# Single replacements in a minibinder against Treponema RelE

The target is the addiction module toxin RelE from Treponema.

Target sequence: MAKKREFHEDEFEKIRLIPEAAEEYKKLDGSIKIEVDKKLAKLDKNPFLGFPLGNKANMDLTGFYKLYACGKSVRIVYRLLTPEKVEIIEVWGIGKRENMEAYKDVDDRKN

Starting binder sequence: DNVRRFLRQLERQERFWRARGNHALADELERIYDSHRAEGGRSYGEAAEDELQPLLEAALDEEAAAQ

A model of the two together, with the target as the first chain:
């Protein structure tokens, strides 16, 4: 019996998922995982592809970036380690754009 | 503050593409930066960011195809 698609960190130069984001990736439908992988591959090549976050609905997400997949229905939230010489792109959340869900989850994970 | 963060991201993108030799895109990004700065961020919003993402992705796709 084939296993569900897993995230293959070794296929990326800079992309790393924190454990919580890896769990979110596992829950995605297979077609969404494919689209997320494509977007992460582009982010791996251009770490500044996403746009910076700030204060959102009483959450301080300064230092994090957003990037959309599946059109605009899925949001990827990440931060850059060593922003001038980006060596690691640390993915903190992957989820539906709706209802600020990914932002709330990332904000909770900061502490 | 969000306008300043957006402008800083545009500067980073301009430098990124300039360093890779894509001067046409770097010039376009500089033009977009100048336009938003001249307006004091008046037209800035999520739509401006949404329009830029596909532009930057297309450039990555073109670069990959040129190998």
């Amino acid at each position: 019996m084939a296993k569900k698609r897993e995230f293959h960190e070794d296929e990326f130069e800079k992309i790393r998922l924190i454990p919580e984001a890896a769990e979110e990736y596992k829950k995605l439908d297979g077609s969404i995982k494919i689209e997320v992988d494509k977007k992460l591959a582009k982010l791996d090549k251009n770490p500044f592809l996403g746009f910076p976050l700030g204060n959102k609905a009483n959450m301080d997400l300064t230092g994090f970036y957003k990037l959309y997949a599946c059109g605009k229905s899925v949001r990827i939230v990440y931060r850059l380690l060593t922003p001038e010489k980006v060596e690691i792109i640390e993915v903190w959340g992957i989820g539906k754009r709706e209802n600020m869900e990914a932002y709330k989850d990332v904000d909770d994970r900061k502490n | 503050d969000n306008v300043r963060r957006f402008l800083r991201q545009l500067e980073r993108q301009e430098r990124f593409w300039r360093a890779r030799g894509n001067h046409a895109l770097a010039d376009e990004l500089e033009r977009i930066y100048d336009s938003h700065r001249a307006e004091g961020g008046r037209s800035y919003g999520e739509a401006a960011e949404d329009e830029l993402q596909p532009l930057l992705e297309a450039a990555l796709d073109e670069e990959a195809a040129a190998q």

All structures and binding effects described here are a model's predictions, plausible but unmeasured.

## Trial 1: E to T at position 57

Replacing E with T in the starting binder's third helix decreases predicted affinity. E57 forms salt bridges with target K39 and K42 and touches target L49, whereas the short, neutral T only contacts K42. The lost charge pairing probably outweighs a new contact between binder L60 and target L49. The starting sequence remains the working design.

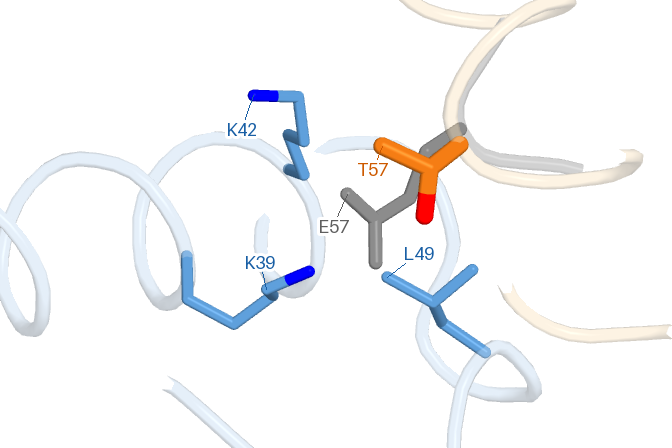
E to T at position 57 near target K39, K42 and L49, with the old side chain gray, the new one orange and target residues blue. Dashes in these pictures mark polar contacts in a single prediction; the text follows the consensus of the predictions, so the two can differ.

## Trial 2: Q to F at position 13

This replacement in the first helix is predicted to impair binding and is dropped. Q13 hydrogen bonds to target N46 and the F48 backbone. The ring lies against target F48, L49 and F51 but cannot make those bonds, and binder Q9 loses side-chain contact with target F48 and Y65. Polar pairing appears to matter more here than added hydrophobic surface.

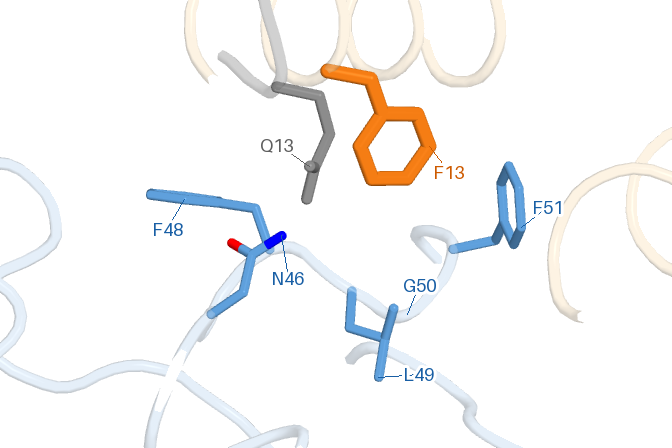
Q to F at position 13, with target N46, F48, L49, G50 and F51.

## Trial 3: F to Y at position 16

Predicted affinity is essentially unchanged, so F stays. Either ring rests against target N46, and Y adds a hydrogen bond to the target K45 backbone. That bond may merely substitute for one with water.

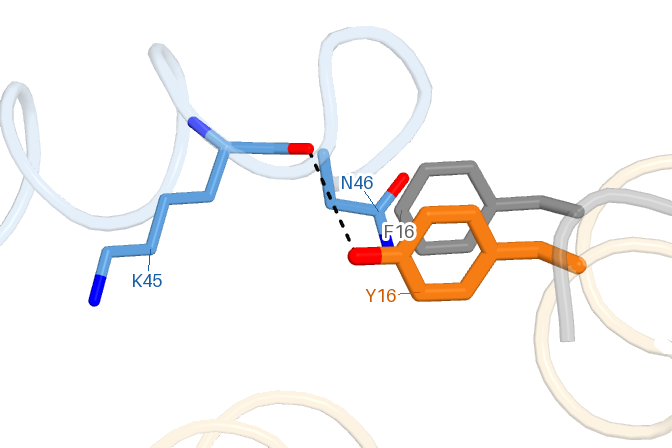
F to Y at position 16, beside target K45 and N46.

## Trial 4: R to H at position 12

The prediction comes out about level, and R is retained. H preserves the contact with target F48 but loses the hydrogen bond to target Y65, suggesting that this bond contributes little.

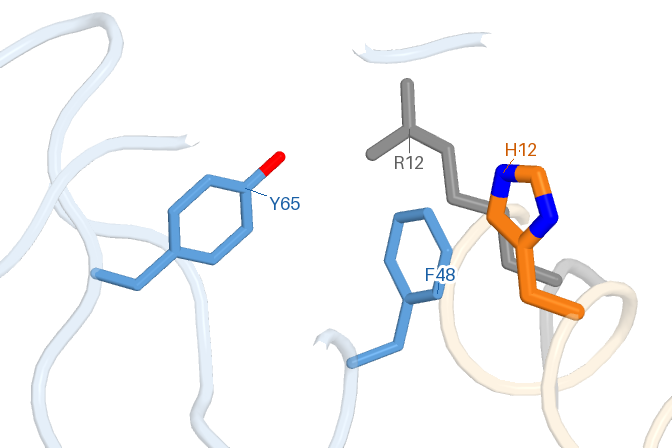
R to H at position 12, with target F48 and Y65.

## Trial 5: D to Y at position 61

The modelled interaction gets much weaker, and the replacement is discarded. D61, late in the third helix, forms a salt bridge with target K42, while the uncharged Y finds no stable partner. As at position 57, an acid seems to suit this lysine.

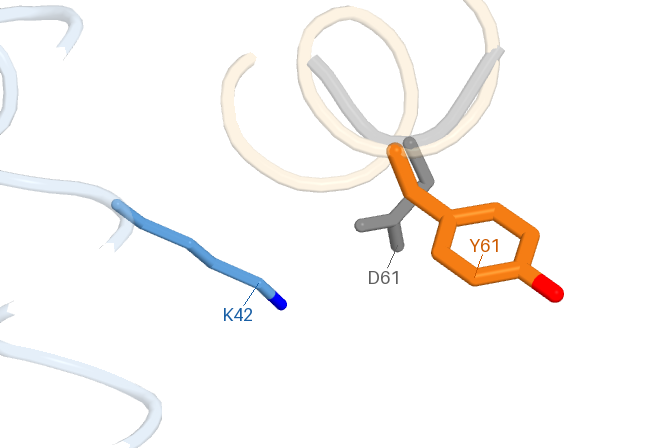
D to Y at position 61, near target K42.

## Trial 6: L to Y at position 60

The predicted effect is strongly negative, so L stays. L60 nestles against target K42 and N46. With Y, the model cannot place the binder reliably, so its contacts cannot be interpreted. The rigid ring may be too large for the site.

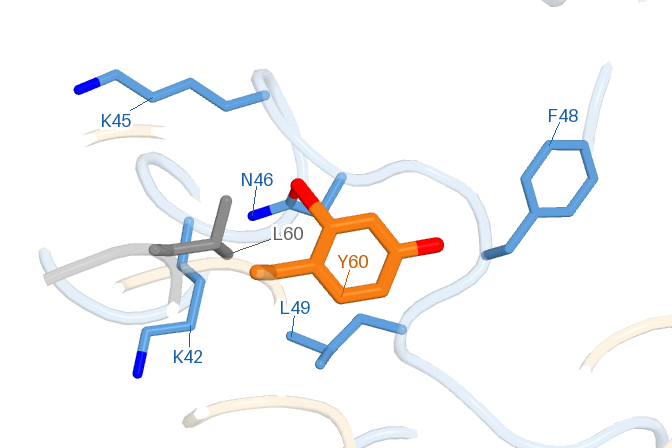
L to Y at position 60, with target K42, K45, N46, F48 and L49.

## Trial 7: L to W at position 60

W comes out far behind in the prediction and is rejected. The fit of L against target K42 and N46 again gives way to an uncertain binding arrangement. The results for Y and W together suggest little room for aromatic bulk.

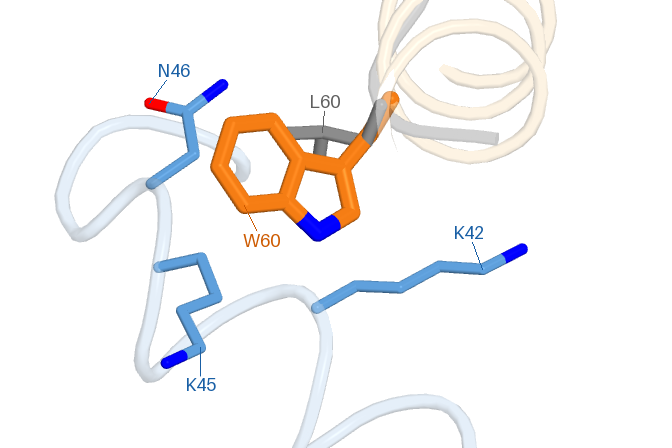
L to W at position 60, beside target K42, K45 and N46.

## Trial 8: E to P at position 57

Predicted affinity decreases sharply, and E is kept. No dependable complex emerges. Like T, P lacks the charge to pair with target K39 and K42. It also tends to disrupt helices, which could explain the larger loss.

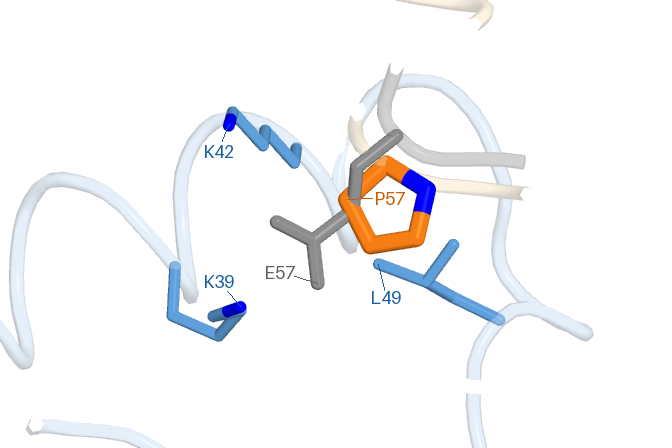
E to P at position 57, with target K39, K42 and L49.

## Trial 9: R to L at position 5

The replacement is predicted to improve binding and enters the working design. Both side chains lie against target P52, so the contacts alone do not explain the gain. L may suit the nonpolar proline ring better, and it removes a positive charge near a target face with many basic residues.

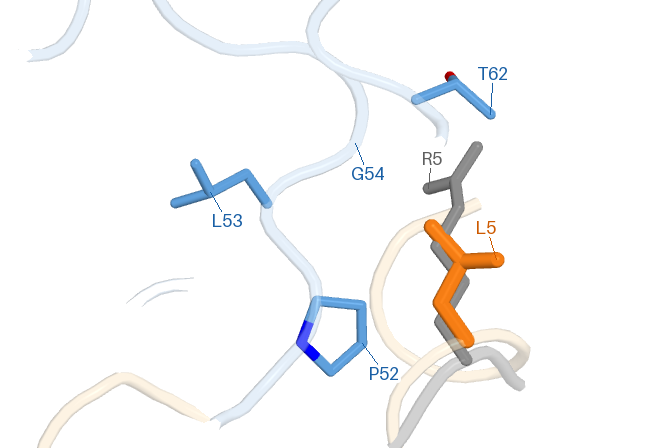
R to L at position 5, with target P52, L53, G54 and T62.

## Trial 10: L to V at position 52

The predicted effect is roughly neutral, and L remains. The smaller V still reaches target F51. Elsewhere, binder L60 gains target L49, binder Q9 loses target P52, and binder Q53 loses target L67 and the Y68 backbone. These shifts appear to balance or to matter little.

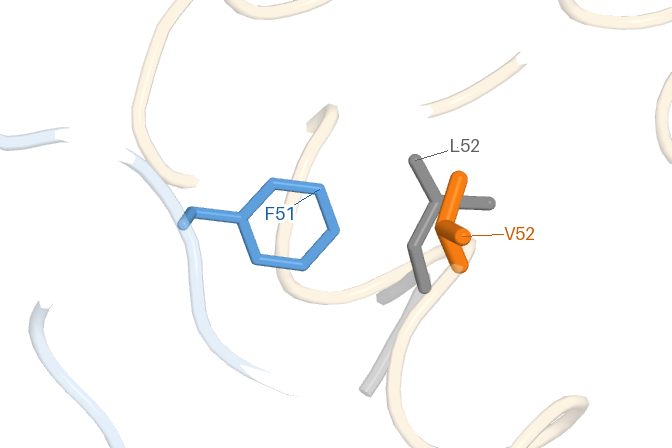
L to V at position 52, beside target F51.

## Trial 11: Q to A at position 13

A comes out behind in the prediction and is not adopted. Its methyl group only grazes target F48, and the hydrogen bonds to target N46 and the F48 backbone disappear. Binder F16 gains contact with target F48, apparently without compensating. Losses with both small and large nonpolar residues point to the amide's importance.

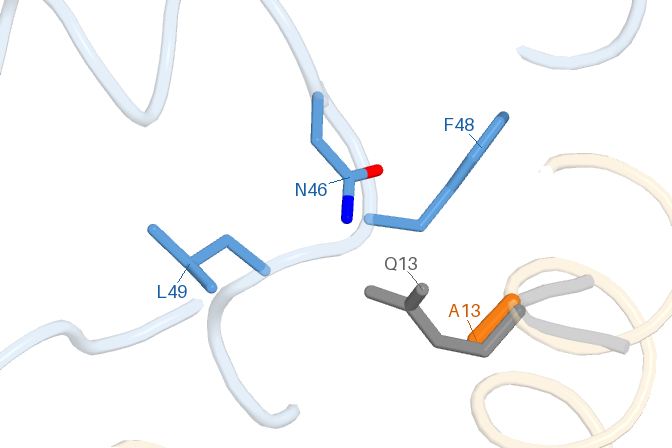
Q to A at position 13, with target N46, F48 and L49.

## Trial 12: S to R at position 35

Predicted affinity holds about steady, so S stays. Neither side chain makes lasting contact with the target from this second-helix position, which probably explains the tolerance.

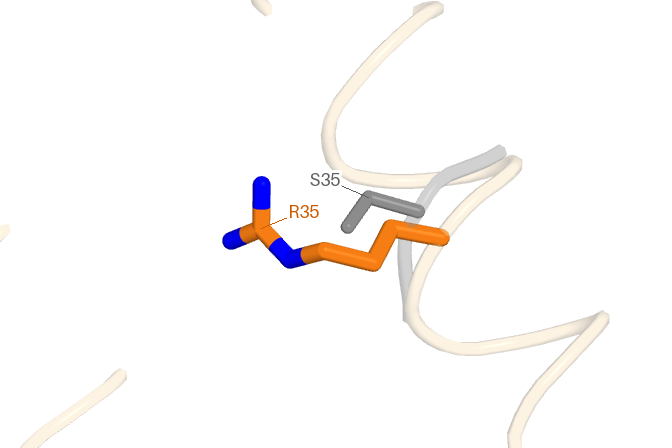
S to R at position 35, with no target residue close enough to draw.

## Trial 13: R to N at position 12

The modelled interaction is about as strong as before, and the working design keeps R. Like H, N touches target F48 without bonding to target Y65. Neither that bond nor the positive charge seems necessary.

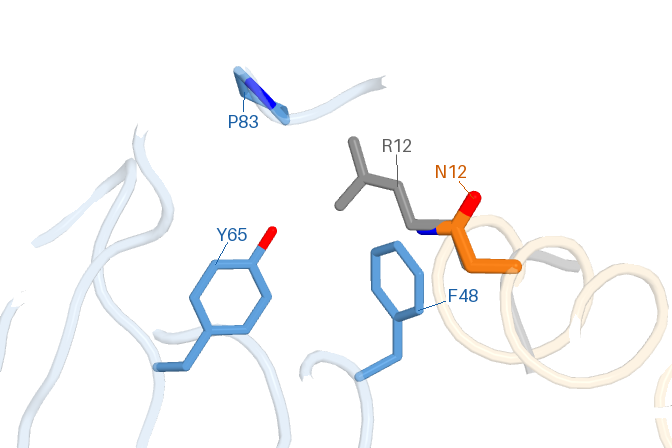
R to N at position 12, with target F48, Y65 and P83.

## Trial 14: E to P at position 49

The prediction shows no clear change, and E is retained. P keeps contact with target F51 but loses the salt bridge to target K66. Binder Q53 gains side-chain contacts with target L49 and Y68, possibly offsetting this and binder Q9's lost contacts with target F48 and Y65. Proline may also be less disruptive this early in the third helix.

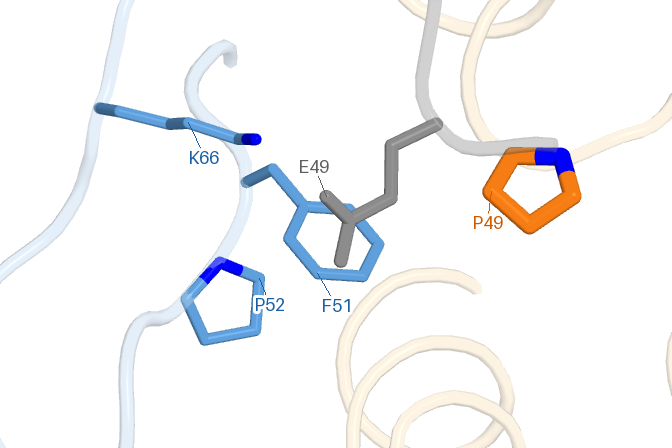
E to P at position 49, with target F51, P52 and K66.

## Trial 15: D to G at position 50

The predicted effect is negative, so D stays. In the working design, D50 forms salt bridges with target K72 and R97, whereas G scarcely reaches K72. The missing charge, and perhaps a more flexible helix, seem to outweigh binder Q53's new contact with target F51.

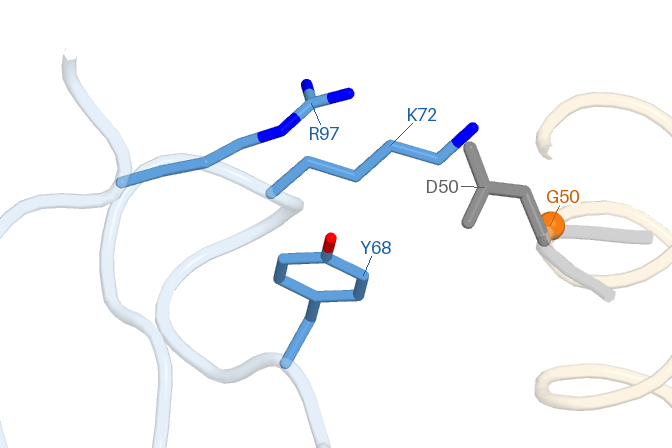
D to G at position 50, with target Y68, K72 and R97.

## Trial 16: Q to M at position 53

Predicted affinity increases, and M joins L5 in the working design. Q53 touches target L67 and hydrogen bonds to the Y68 backbone. M gives up that bond but spans target L49, F51 and L67, a hydrophobic patch that likely suits its flexible, nonpolar chain. Nearby, binder L60 gains contact with target L49, while binder E57 loses nonpolar contact with target K39 and L49 but keeps its salt bridges.

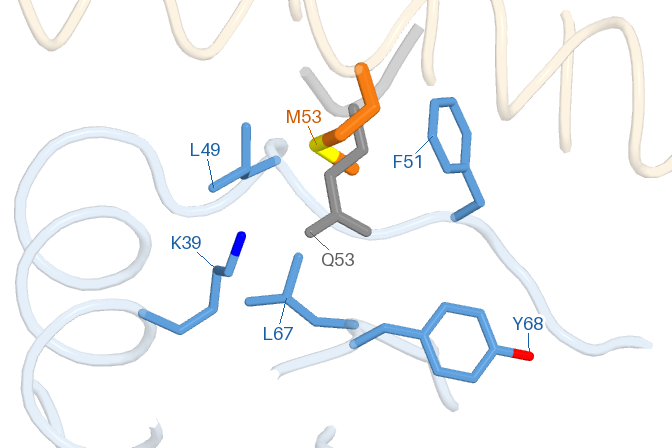
Q to M at position 53, with target K39, L49, F51, L67 and Y68.

## Trial 17: Q to N at position 13

The modelled interaction gets stronger, and N is carried forward. Like Q, it hydrogen bonds to target N46 and the F48 backbone and rests against F48. These unchanged contacts do not explain the gain, though the shorter amide may hold its bonding geometry more easily.

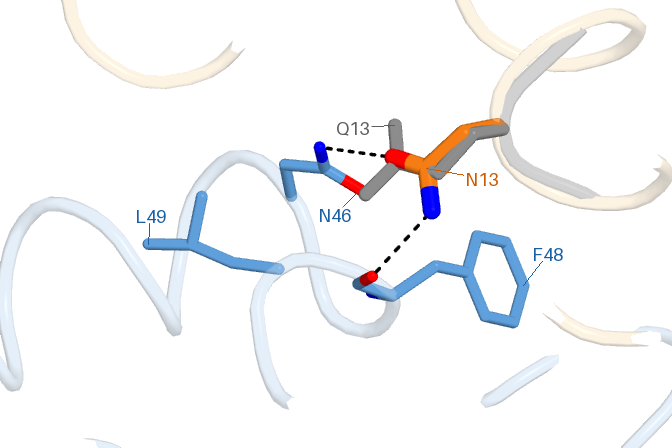
Q to N at position 13, with target N46, F48 and L49.

## Trial 18: L to F at position 5

F comes out about even in the prediction, so L stays. The ring extends beyond target P52 to G54 and T62, while binder Q9 loses contact with target P52 and binder E57 loses nonpolar contact with target K42. Hydrophobic character seems to count more here than size.

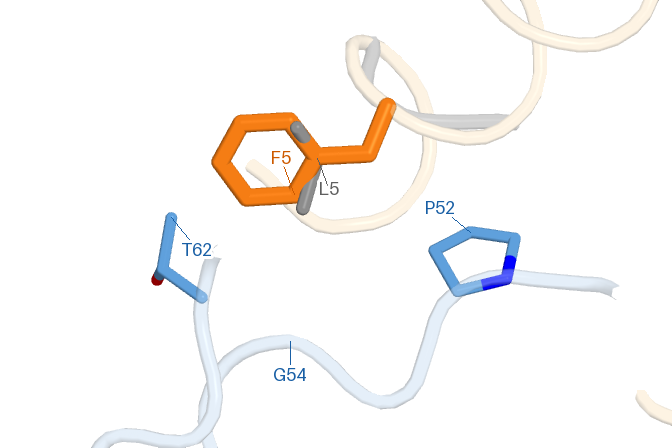
L to F at position 5, with target P52, G54 and T62.

## The final design

The best design combines R to L at position 5, Q to M at position 53 and Q to N at position 13. It comes out far ahead of the start in the prediction, with a confidently modelled interface.

Final binder sequence: DNVRLFLRQLERNERFWRARGNHALADELERIYDSHRAEGGRSYGEAAEDELMPLLEAALDEEAAAQ

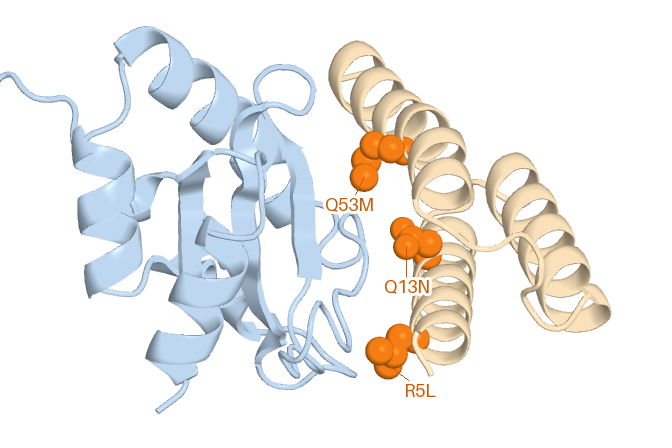
The final complex, with the target pale blue, the binder pale orange and side chains that differ from the start as orange spheres.

## What the target wants from a binder

The predictions favor a binder whose first and third helices cover the target's N46 to P52 loop. Nonpolar side chains suit much of this surface: L or F at binder position 5 against target P52, L or V at 52 against target F51, and M at 53 across target L49, F51 and L67. Position 60 favors L, beside target K42, N46 and L49. Binder F6, Q9 and L56 also contact the loop, but are never replaced.

Position 13 favors an amide, preferably N, that bonds to target N46 and the F48 backbone. Around the loop, the predictions favor acids facing basic residues: binder D50 with target K72, binder E57 with target K39 and K42, and binder D61 with target K42. Positions 12, 16, 35 and 49 tolerate the replacements tried.

The predictions argue against removing the acids at 50, 57 or 61, placing nonpolar residues at 13, putting large aromatics at 60, or introducing proline at 57.